Reshaping an antibody against a biotin attachment protein

The starting design is an antibody Fv modelled against a biotin attachment protein from Burkholderiales, possibly a single domain of it. Nothing here was tested at the bench: structures and changes in binding are all computed.

Target sequence: MKSICAIVSGRVIQCLRLEGDQVQPGDEVLKIESMKMEIPVETEISGCIAKWLVKEGDDVQEGQVVAELS

Starting design: VH: EVQLVESGGGVVQPGRSLRLSCAASGFTFSDYYMHWVRQAPGKGPEWVAVINWDGGGTHSADSVKGRFTISRDNSFNTLYLQMNSLGPEDTAVYYCARDREDNYRRLGGLGMDFWGQGTLVTVSS VL: QSVLTQPPSVSGAPGQRVTISCTGSSSKIIKEYRVHWYQQLPGRAPKLLIFDNNKRPSGVPDRFSGSKSGTSASLAITGLQTEDEAYYYCQSVDLSTQTGVFGGGTKVTVL

Structure prediction before any mutation:
Amino acid sequence: MKSICAIVSGRVIQCLRLEGDQVQPGDEVLKIESMKMEIPVETEISGCIAKWLVKEGDDVQEGQVVAELS
Amino acid sequence: EVQLVESGGGVVQPGRSLRLSCAASGFTFSDYYMHWVRQAPGKGPEWVAVINWDGGGTHSADSVKGRFTISRDNSFNTLYLQMNSLGPEDTAVYYCARDREDNYRRLGGLGMDFWGQGTLVTVSS
Amino acid sequence: QSVLTQPPSVSGAPGQRVTISCTGSSSKIIKEYRVHWYQQLPGRAPKLLIFDNNKRPSGVPDRFSGSKSGTSASLAITGLQTEDEAYYYCQSVDLSTQTGVFGGGTKVTVL
């Protein structure tokens, strides 16, 4: 199972992709608020967004799995 | 009038714990990120931790991570710092500070527009 | 060790101009992130003097000014007065460690 992880601890602002979207390395997929800054999370791998494990307003920790890819 | 009043400081032996409190008044406490900043004798300030308005998000300095926990109770307008496993390097005046309102969503967003008077923590055998 | 470097002291006569530099150990910290400045009088808590690189809070005289260029930030005090004798600290964030950071401080002495 391939996954995308949060790169900082913070609060989810926006999921930028939908389940079913194809992504490539470097694509921005999520924005997190951390220390009053908006931080984009990029995928490091290619794949299709199979499942979001988080939503807007959720608190996340650095390293937490936020999406599964297929 | 904005007031921040720290309490809970004192002299403790290494390895012990303390809990600091900061009573806030004169502003809507639940609208603000809050900080702890410490200053060792003869040294400049060292940022310790920050907590967002509802307590859901926190960050802390590497020097205290795993030992110190910032928290807040918005019903009682109070900020806390739980300090565990204290060592001599933790000896400092501990300040409660309010983050600037409207400094969100920008790079470099943290800034402290009001500071309390501090409470002294001395870790000594 | 401070991520932000300041000179340990500067001095000037009344009425003169002094400047204080603040240089990040990473160009990204100063270049990408906003810098704030605090004044700390002896025996007192720090007080916000300049925020967002160059903005003054209400009540701070216009003889205090901030600027940022490339990898460095600067605080300038013109018309130096005896009450300006204090420690001055720059502050920013380090996103790679997710921490706030202060400079080591600069003592301003009025001759």

Numbering runs sequentially along each chain rather than by an antibody scheme. Antibody residues are marked heavy or light; the others belong to the target.

The antibody gathers around the target's M35, K36 and M37. Heavy D99 forms a salt bridge with K36, heavy L110 lies against M35 and K36, and heavy Y33 rests on K36 while hydrogen bonding to E33. Heavy L107 and light Y33, V93 and L95 surround M37. Farther out, heavy D54 pairs with R11, while heavy H59 and light Q98 meet the loop carrying V8 and S9. Each step is compared with the parent sequence, the best design up to that point.

Step 1 is light Q98I, and predicted affinity falls sharply. This CDR-L3 glutamine touches V8 and M35 and hydrogen bonds to E62 and the S9 backbone. Isoleucine's side chain can make neither bond, a likely reason why the variant has no reliable pose.

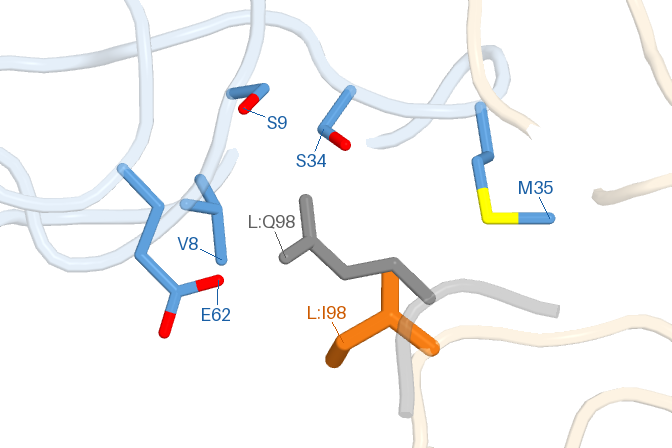
Light Q98I overlaid on the parent pose, with the old side chain gray, the new one orange, and target residues including S9, M35 and E62 blue. These views use one predicted model apiece and draw its polar contacts as dashes; the description keeps to bonds found in a majority of the models.

With heavy G56S + light T99A in step 2, predicted affinity drops steeply. Heavy G56 only grazes R11 and D59, and light T99 only grazes M35. Such faint contacts do not explain the loss, and the variant's placement is uncertain.

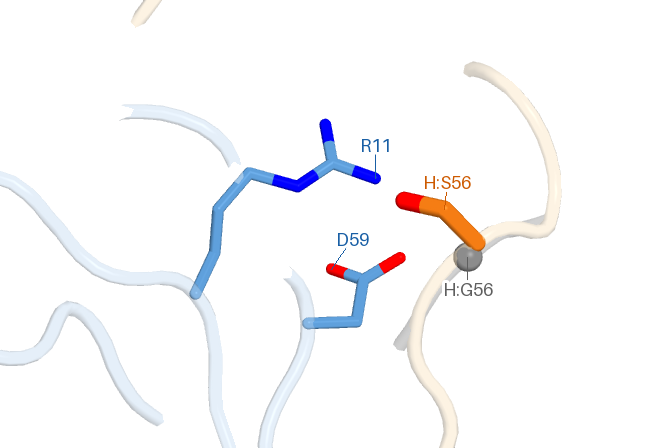
Heavy G56S overlaid on the parent pose near target R11 and D59.

Step 3, light Q98L, brings a large fall in predicted affinity. Leucine is unbranched near the backbone, like glutamine, but lacks the amide that bonds to S9 and E62. Again no dependable pose emerges, suggesting that hydrophobic contact alone is insufficient here.

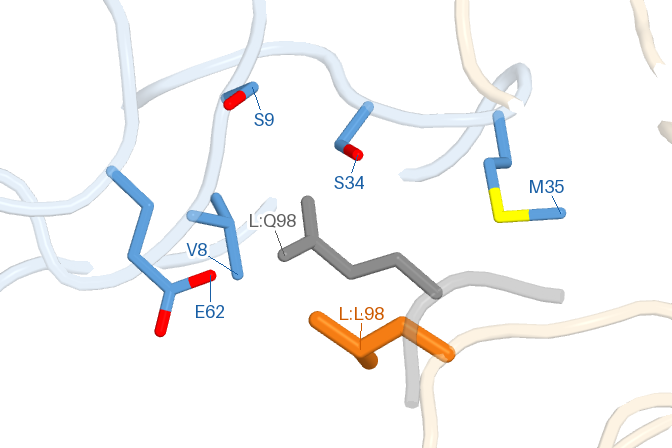
Light Q98L overlaid on the parent pose among target V8, S9, M35 and E62.

Heavy H59M + heavy Y104R, step 4, lowers predicted affinity greatly. The histidine sits against S9 and M35 and hydrogen bonds to S34, a bond methionine is poorly equipped to keep. The tyrosine merely brushes K36, whose charge could repel an arginine. With no trustworthy pose, either replacement could be responsible.

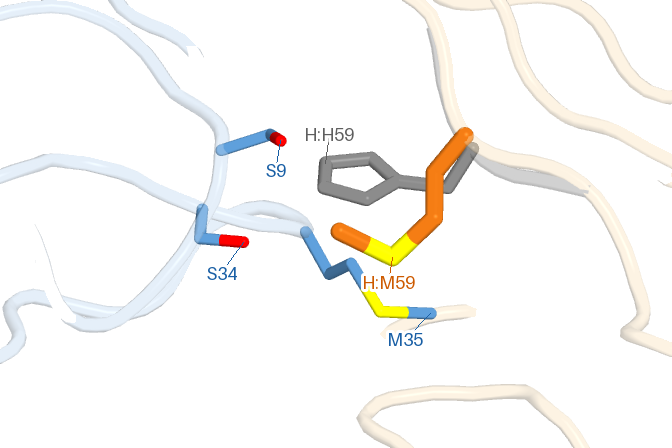
Heavy H59M overlaid on the parent pose beside target S9, S34 and M35.

In step 5, heavy D99E + heavy G108R, predicted affinity falls far below the parent's. Glutamate keeps the charge that pairs with K36 but adds a carbon, which may misalign the salt bridge. Heavy G108 has no consistent target contact, though arginine there adds bulk and charge to CDR-H3. The model cannot place this variant with confidence.

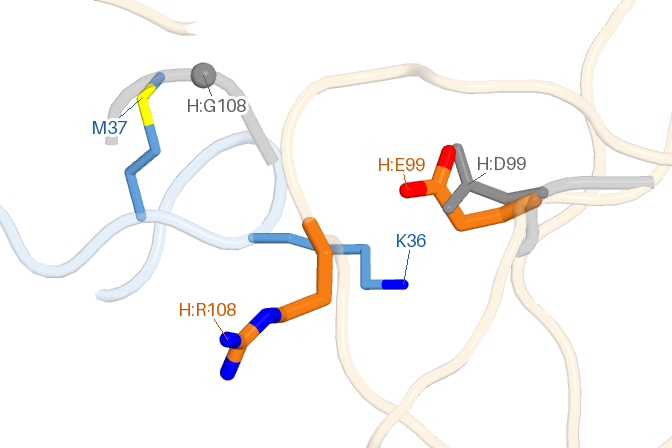
Heavy D99E + heavy G108R overlaid on the parent pose near target K36 and M37.

Step 6 combines heavy L110F + light L95V, and the fall in predicted affinity is severe. Phenylalanine may crowd M35 and K36, while the shorter valine may pull away from M37 and I39, which light L95 covers. The pose is too uncertain to tell.

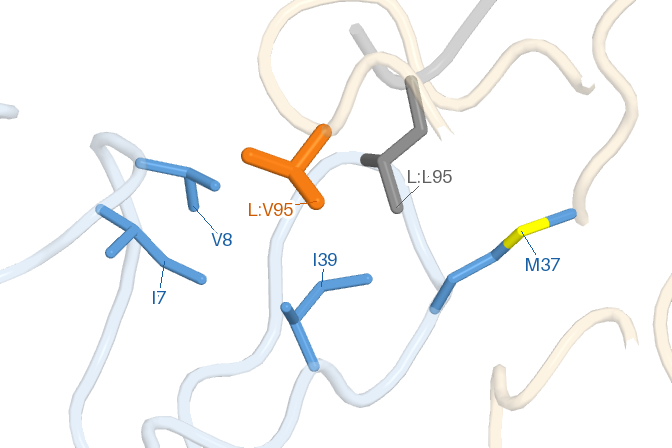
Light L95V with target I7, V8, M37 and I39.

Step 7 is heavy N52Y + heavy D54Y, and predicted affinity rises. Heavy N52 scarcely reaches R11, whereas heavy Y52 lies against R11 and E33 and hydrogen bonds to the backbones of E33 and M35. Heavy Y54 gives up the aspartate's salt bridge but rests on R11 and hydrogen bonds to D59. Tyrosine offers both a broad ring and a polar tip, which plausibly suits these exposed, charged strands. The gain belongs to the pair, and both enter the parent sequence.

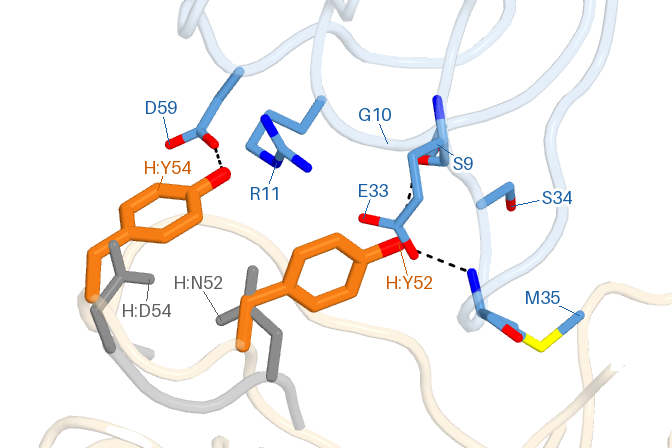
Heavy N52Y + heavy D54Y with target R11, E33, M35 and D59.

For heavy G57K + heavy Y104H, step 8, predicted affinity falls a long way. In the current parent, the backbone of heavy G57 hydrogen bonds to D59 and heavy Y104 lies against I13 and E33. Histidine may cover less of that surface, and lysine may disturb the loop, but no credible pose is available to check either idea.

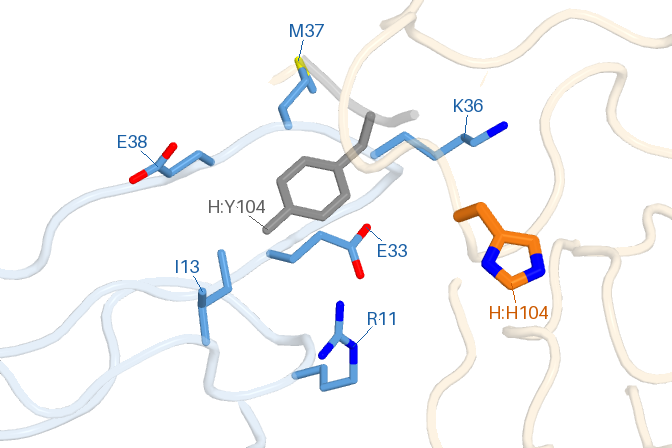
Heavy Y104H overlaid on the parent pose near target I13, E33 and K36.

Light V93I + light T99S in step 9 raises predicted affinity. The valine touches M37, while isoleucine, one carbon larger, reaches M35 as well. Serine grazes M35 just as threonine does. Fuller hydrophobic contact with the methionines is a reasonable explanation, although neither replacement is tested alone. Both are carried forward.

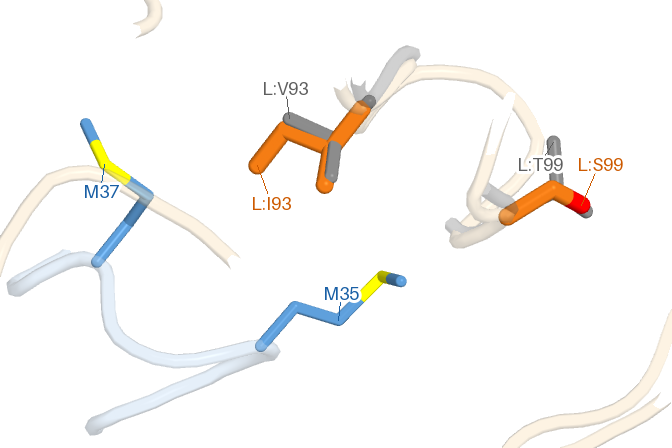
Light V93I + light T99S beside target M35 and M37.

Step 10, heavy G56Y, sends predicted affinity sharply down. The glycine hardly contacts D59, yet replacing it alone leaves the pose in doubt. Glycine permits backbone angles that other residues resist, so its value may lie in shaping the CDR-H2 turn.

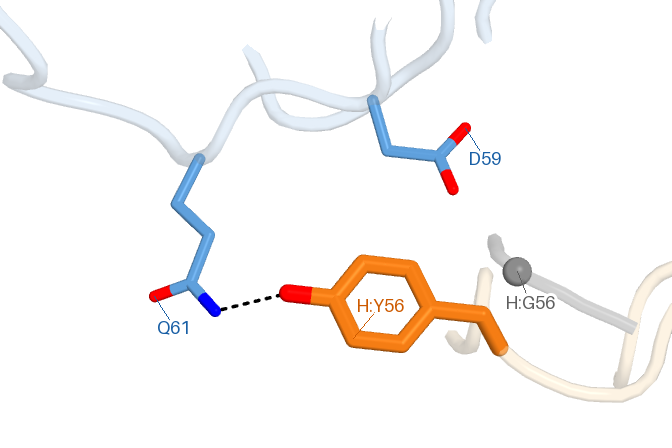
Heavy G56Y near target D59 and Q61.

Step 11 makes heavy Y52Q + light Y33R, with a large drop in predicted affinity. One replacement removes the ring lying on R11 and E33, along with the hydroxyl that can bond to the target backbone. The other puts a charge where a ring meets hydrophobic M37. Either could matter, and the pose is unreliable.

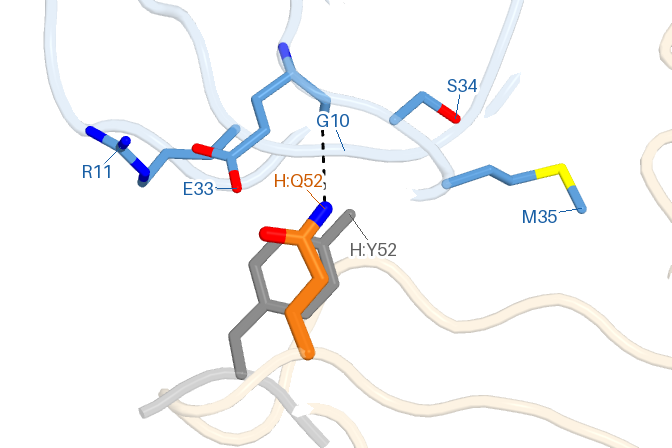
Heavy Y52Q with target R11, E33 and M35.

Under heavy G56D + heavy L110W, step 12, predicted affinity falls heavily. Aspartate removes the glycine's freedom and brings negative charge near D59. Tryptophan may be too large for the leucine's place against M35 and K36. These remain guesses, since the model finds no convincing pose.

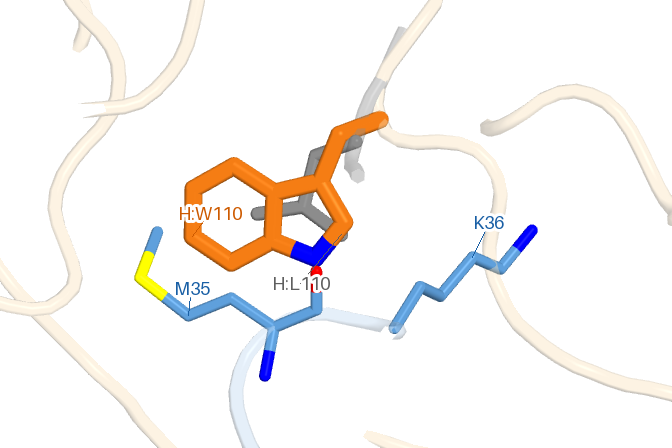
Heavy L110W overlaid on the parent pose against target M35 and K36.

Step 13 is heavy G57I alone, and predicted affinity rises. The glycine now only skims D59, whereas isoleucine settles against G10 and D59. Heavy Y52 also gains a hydrogen bond to E33. Target G10 has no side chain, so it probably leaves a surface that a compact hydrophobic group can cover. Heavy I57 joins the parent sequence.

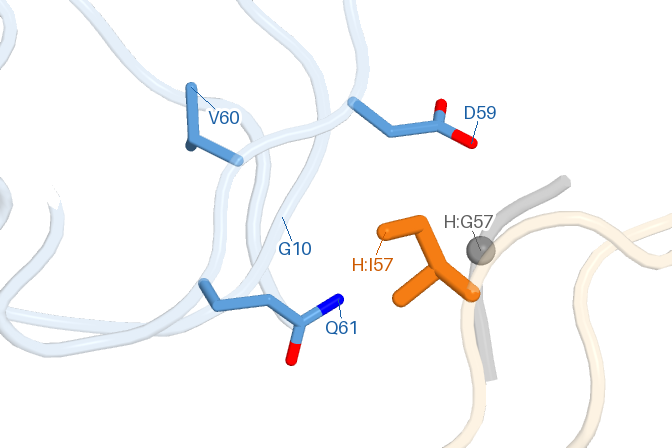
Heavy G57I with target G10, D59, V60 and Q61.

With heavy Y54T + heavy G56F in step 14, predicted affinity falls steeply. Threonine keeps a hydrogen bond to D59 but loses the ring's contact with R11 and D59. Phenylalanine touches D59 and Q61, and its backbone bonds to Q61. Elsewhere, heavy Y33, W47 and Y52 gain contacts with E33, M35 and G10 respectively, but heavy Y52 loses its bond to the E33 backbone and light Q98 lets go of V8 and the S9 backbone. The antibody seems to shift, trading established contacts for less useful ones.

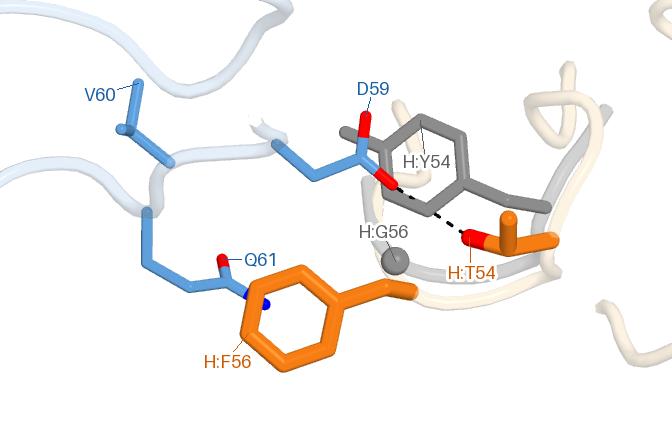
Heavy Y54T + heavy G56F near target D59, V60 and Q61, with the parent overlaid on the new pose.

Heavy Y33H + heavy L110E, step 15, cuts predicted affinity drastically. The shorter histidine may miss the tyrosine's hydrogen bond to E33 and its contact with K36. Glutamate might pair with K36, but it replaces a hydrophobic partner of M35 with a charge. The variant's position on the target stays unresolved.

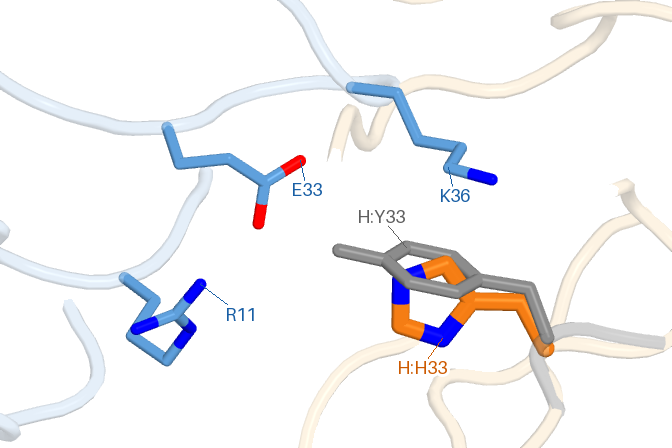
Heavy Y33H overlaid on the parent pose near target R11, E33 and K36.

In step 16, heavy Y54R, predicted affinity falls. Arginine forms a salt bridge with D59 and hydrogen bonds to the backbone of target G57, but the ring's contact with R11 and D59 is gone. As in step 14, heavy Y33, W47 and Y52 pick up contacts while light Q98 loses V8 and the S9 backbone. This single replacement suggests that covering R11 and D59 is worth more than pairing with one of their charges.

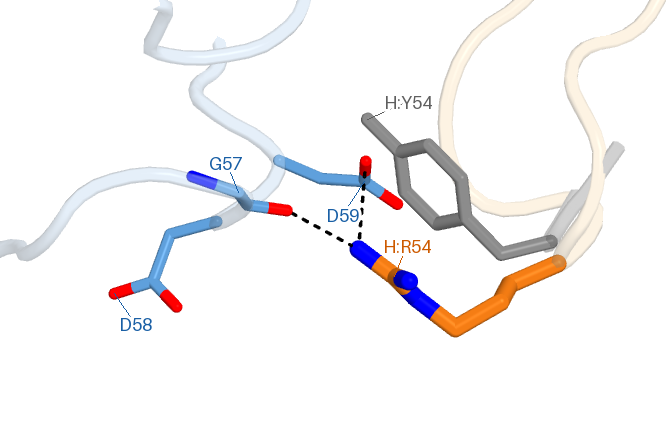
Heavy Y54R near target G57, D58 and D59, with the parent overlaid on the new pose.

Step 17, heavy I57T + heavy L110V, lowers predicted affinity. Threonine still touches G10 and exchanges close contact with D59 for a hydrogen bond. Valine keeps M35 and K36 and adds a backbone hydrogen bond to M35. Heavy Y33 gains contact with E33, and heavy W47 and light L95 with M35. The contacts do not readily explain the fall, though both new side chains offer less hydrophobic surface.

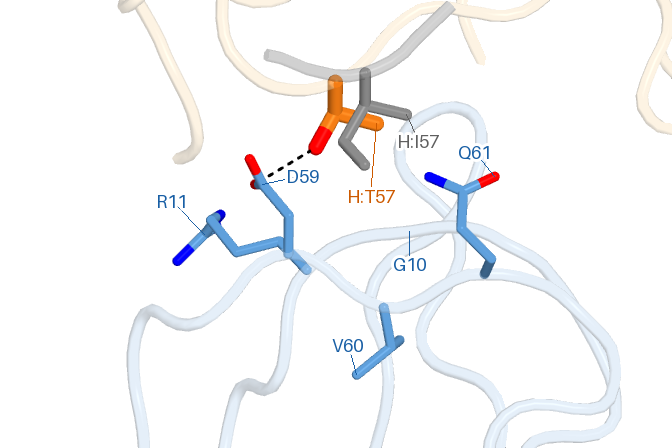
Heavy I57T with target G10, R11 and D59.

The best design overall is the one from step 13, carrying heavy N52Y + D54Y + G57I and light V93I + T99S. Its predicted affinity is far above the start's, and its interface is modelled with confidence.

Final design: VH: EVQLVESGGGVVQPGRSLRLSCAASGFTFSDYYMHWVRQAPGKGPEWVAVIYWYGGITHSADSVKGRFTISRDNSFNTLYLQMNSLGPEDTAVYYCARDREDNYRRLGGLGMDFWGQGTLVTVSS VL: QSVLTQPPSVSGAPGQRVTISCTGSSSKIIKEYRVHWYQQLPGRAPKLLIFDNNKRPSGVPDRFSGSKSGTSASLAITGLQTEDEAYYYCQSIDLSTQSGVFGGGTKVTVL

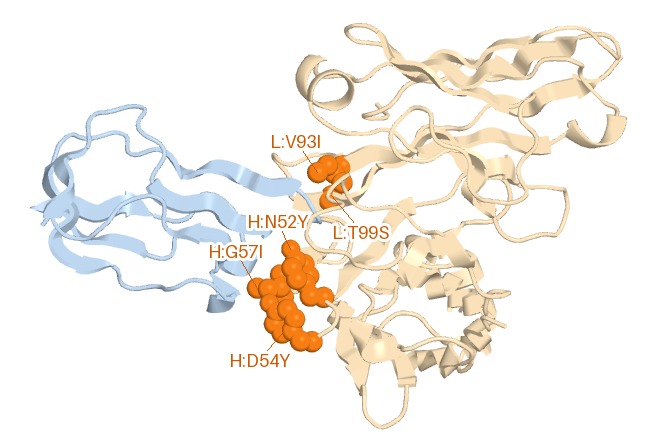
The final complex, with the target pale blue, the antibody pale orange and side chains that differ from the start as orange spheres.

The predictions favor a binder that holds the target's M35 and M37 with hydrophobic side chains, such as heavy L110 and light I93 and Y33, while light L95 covers I39. K36 is met by the acid of heavy D99, and E33 by the hydroxyl of heavy Y33. On the strands around R11, E33 and D59, they favor tyrosines at heavy 52 and 54, which both cover the surface and hydrogen bond, with isoleucine at heavy 57 over G10. Light 98 does best with glutamine, whose amide reaches the S9 backbone and E62.

They argue against an aliphatic residue at light 98, a large side chain at heavy 56, and trading the ring at heavy 54 for a salt bridge. Glycine at heavy 56 and leucine at heavy 110 are the safest choices, since every variant that changes either falls in predicted affinity, although heavy 110 is only ever changed alongside another position.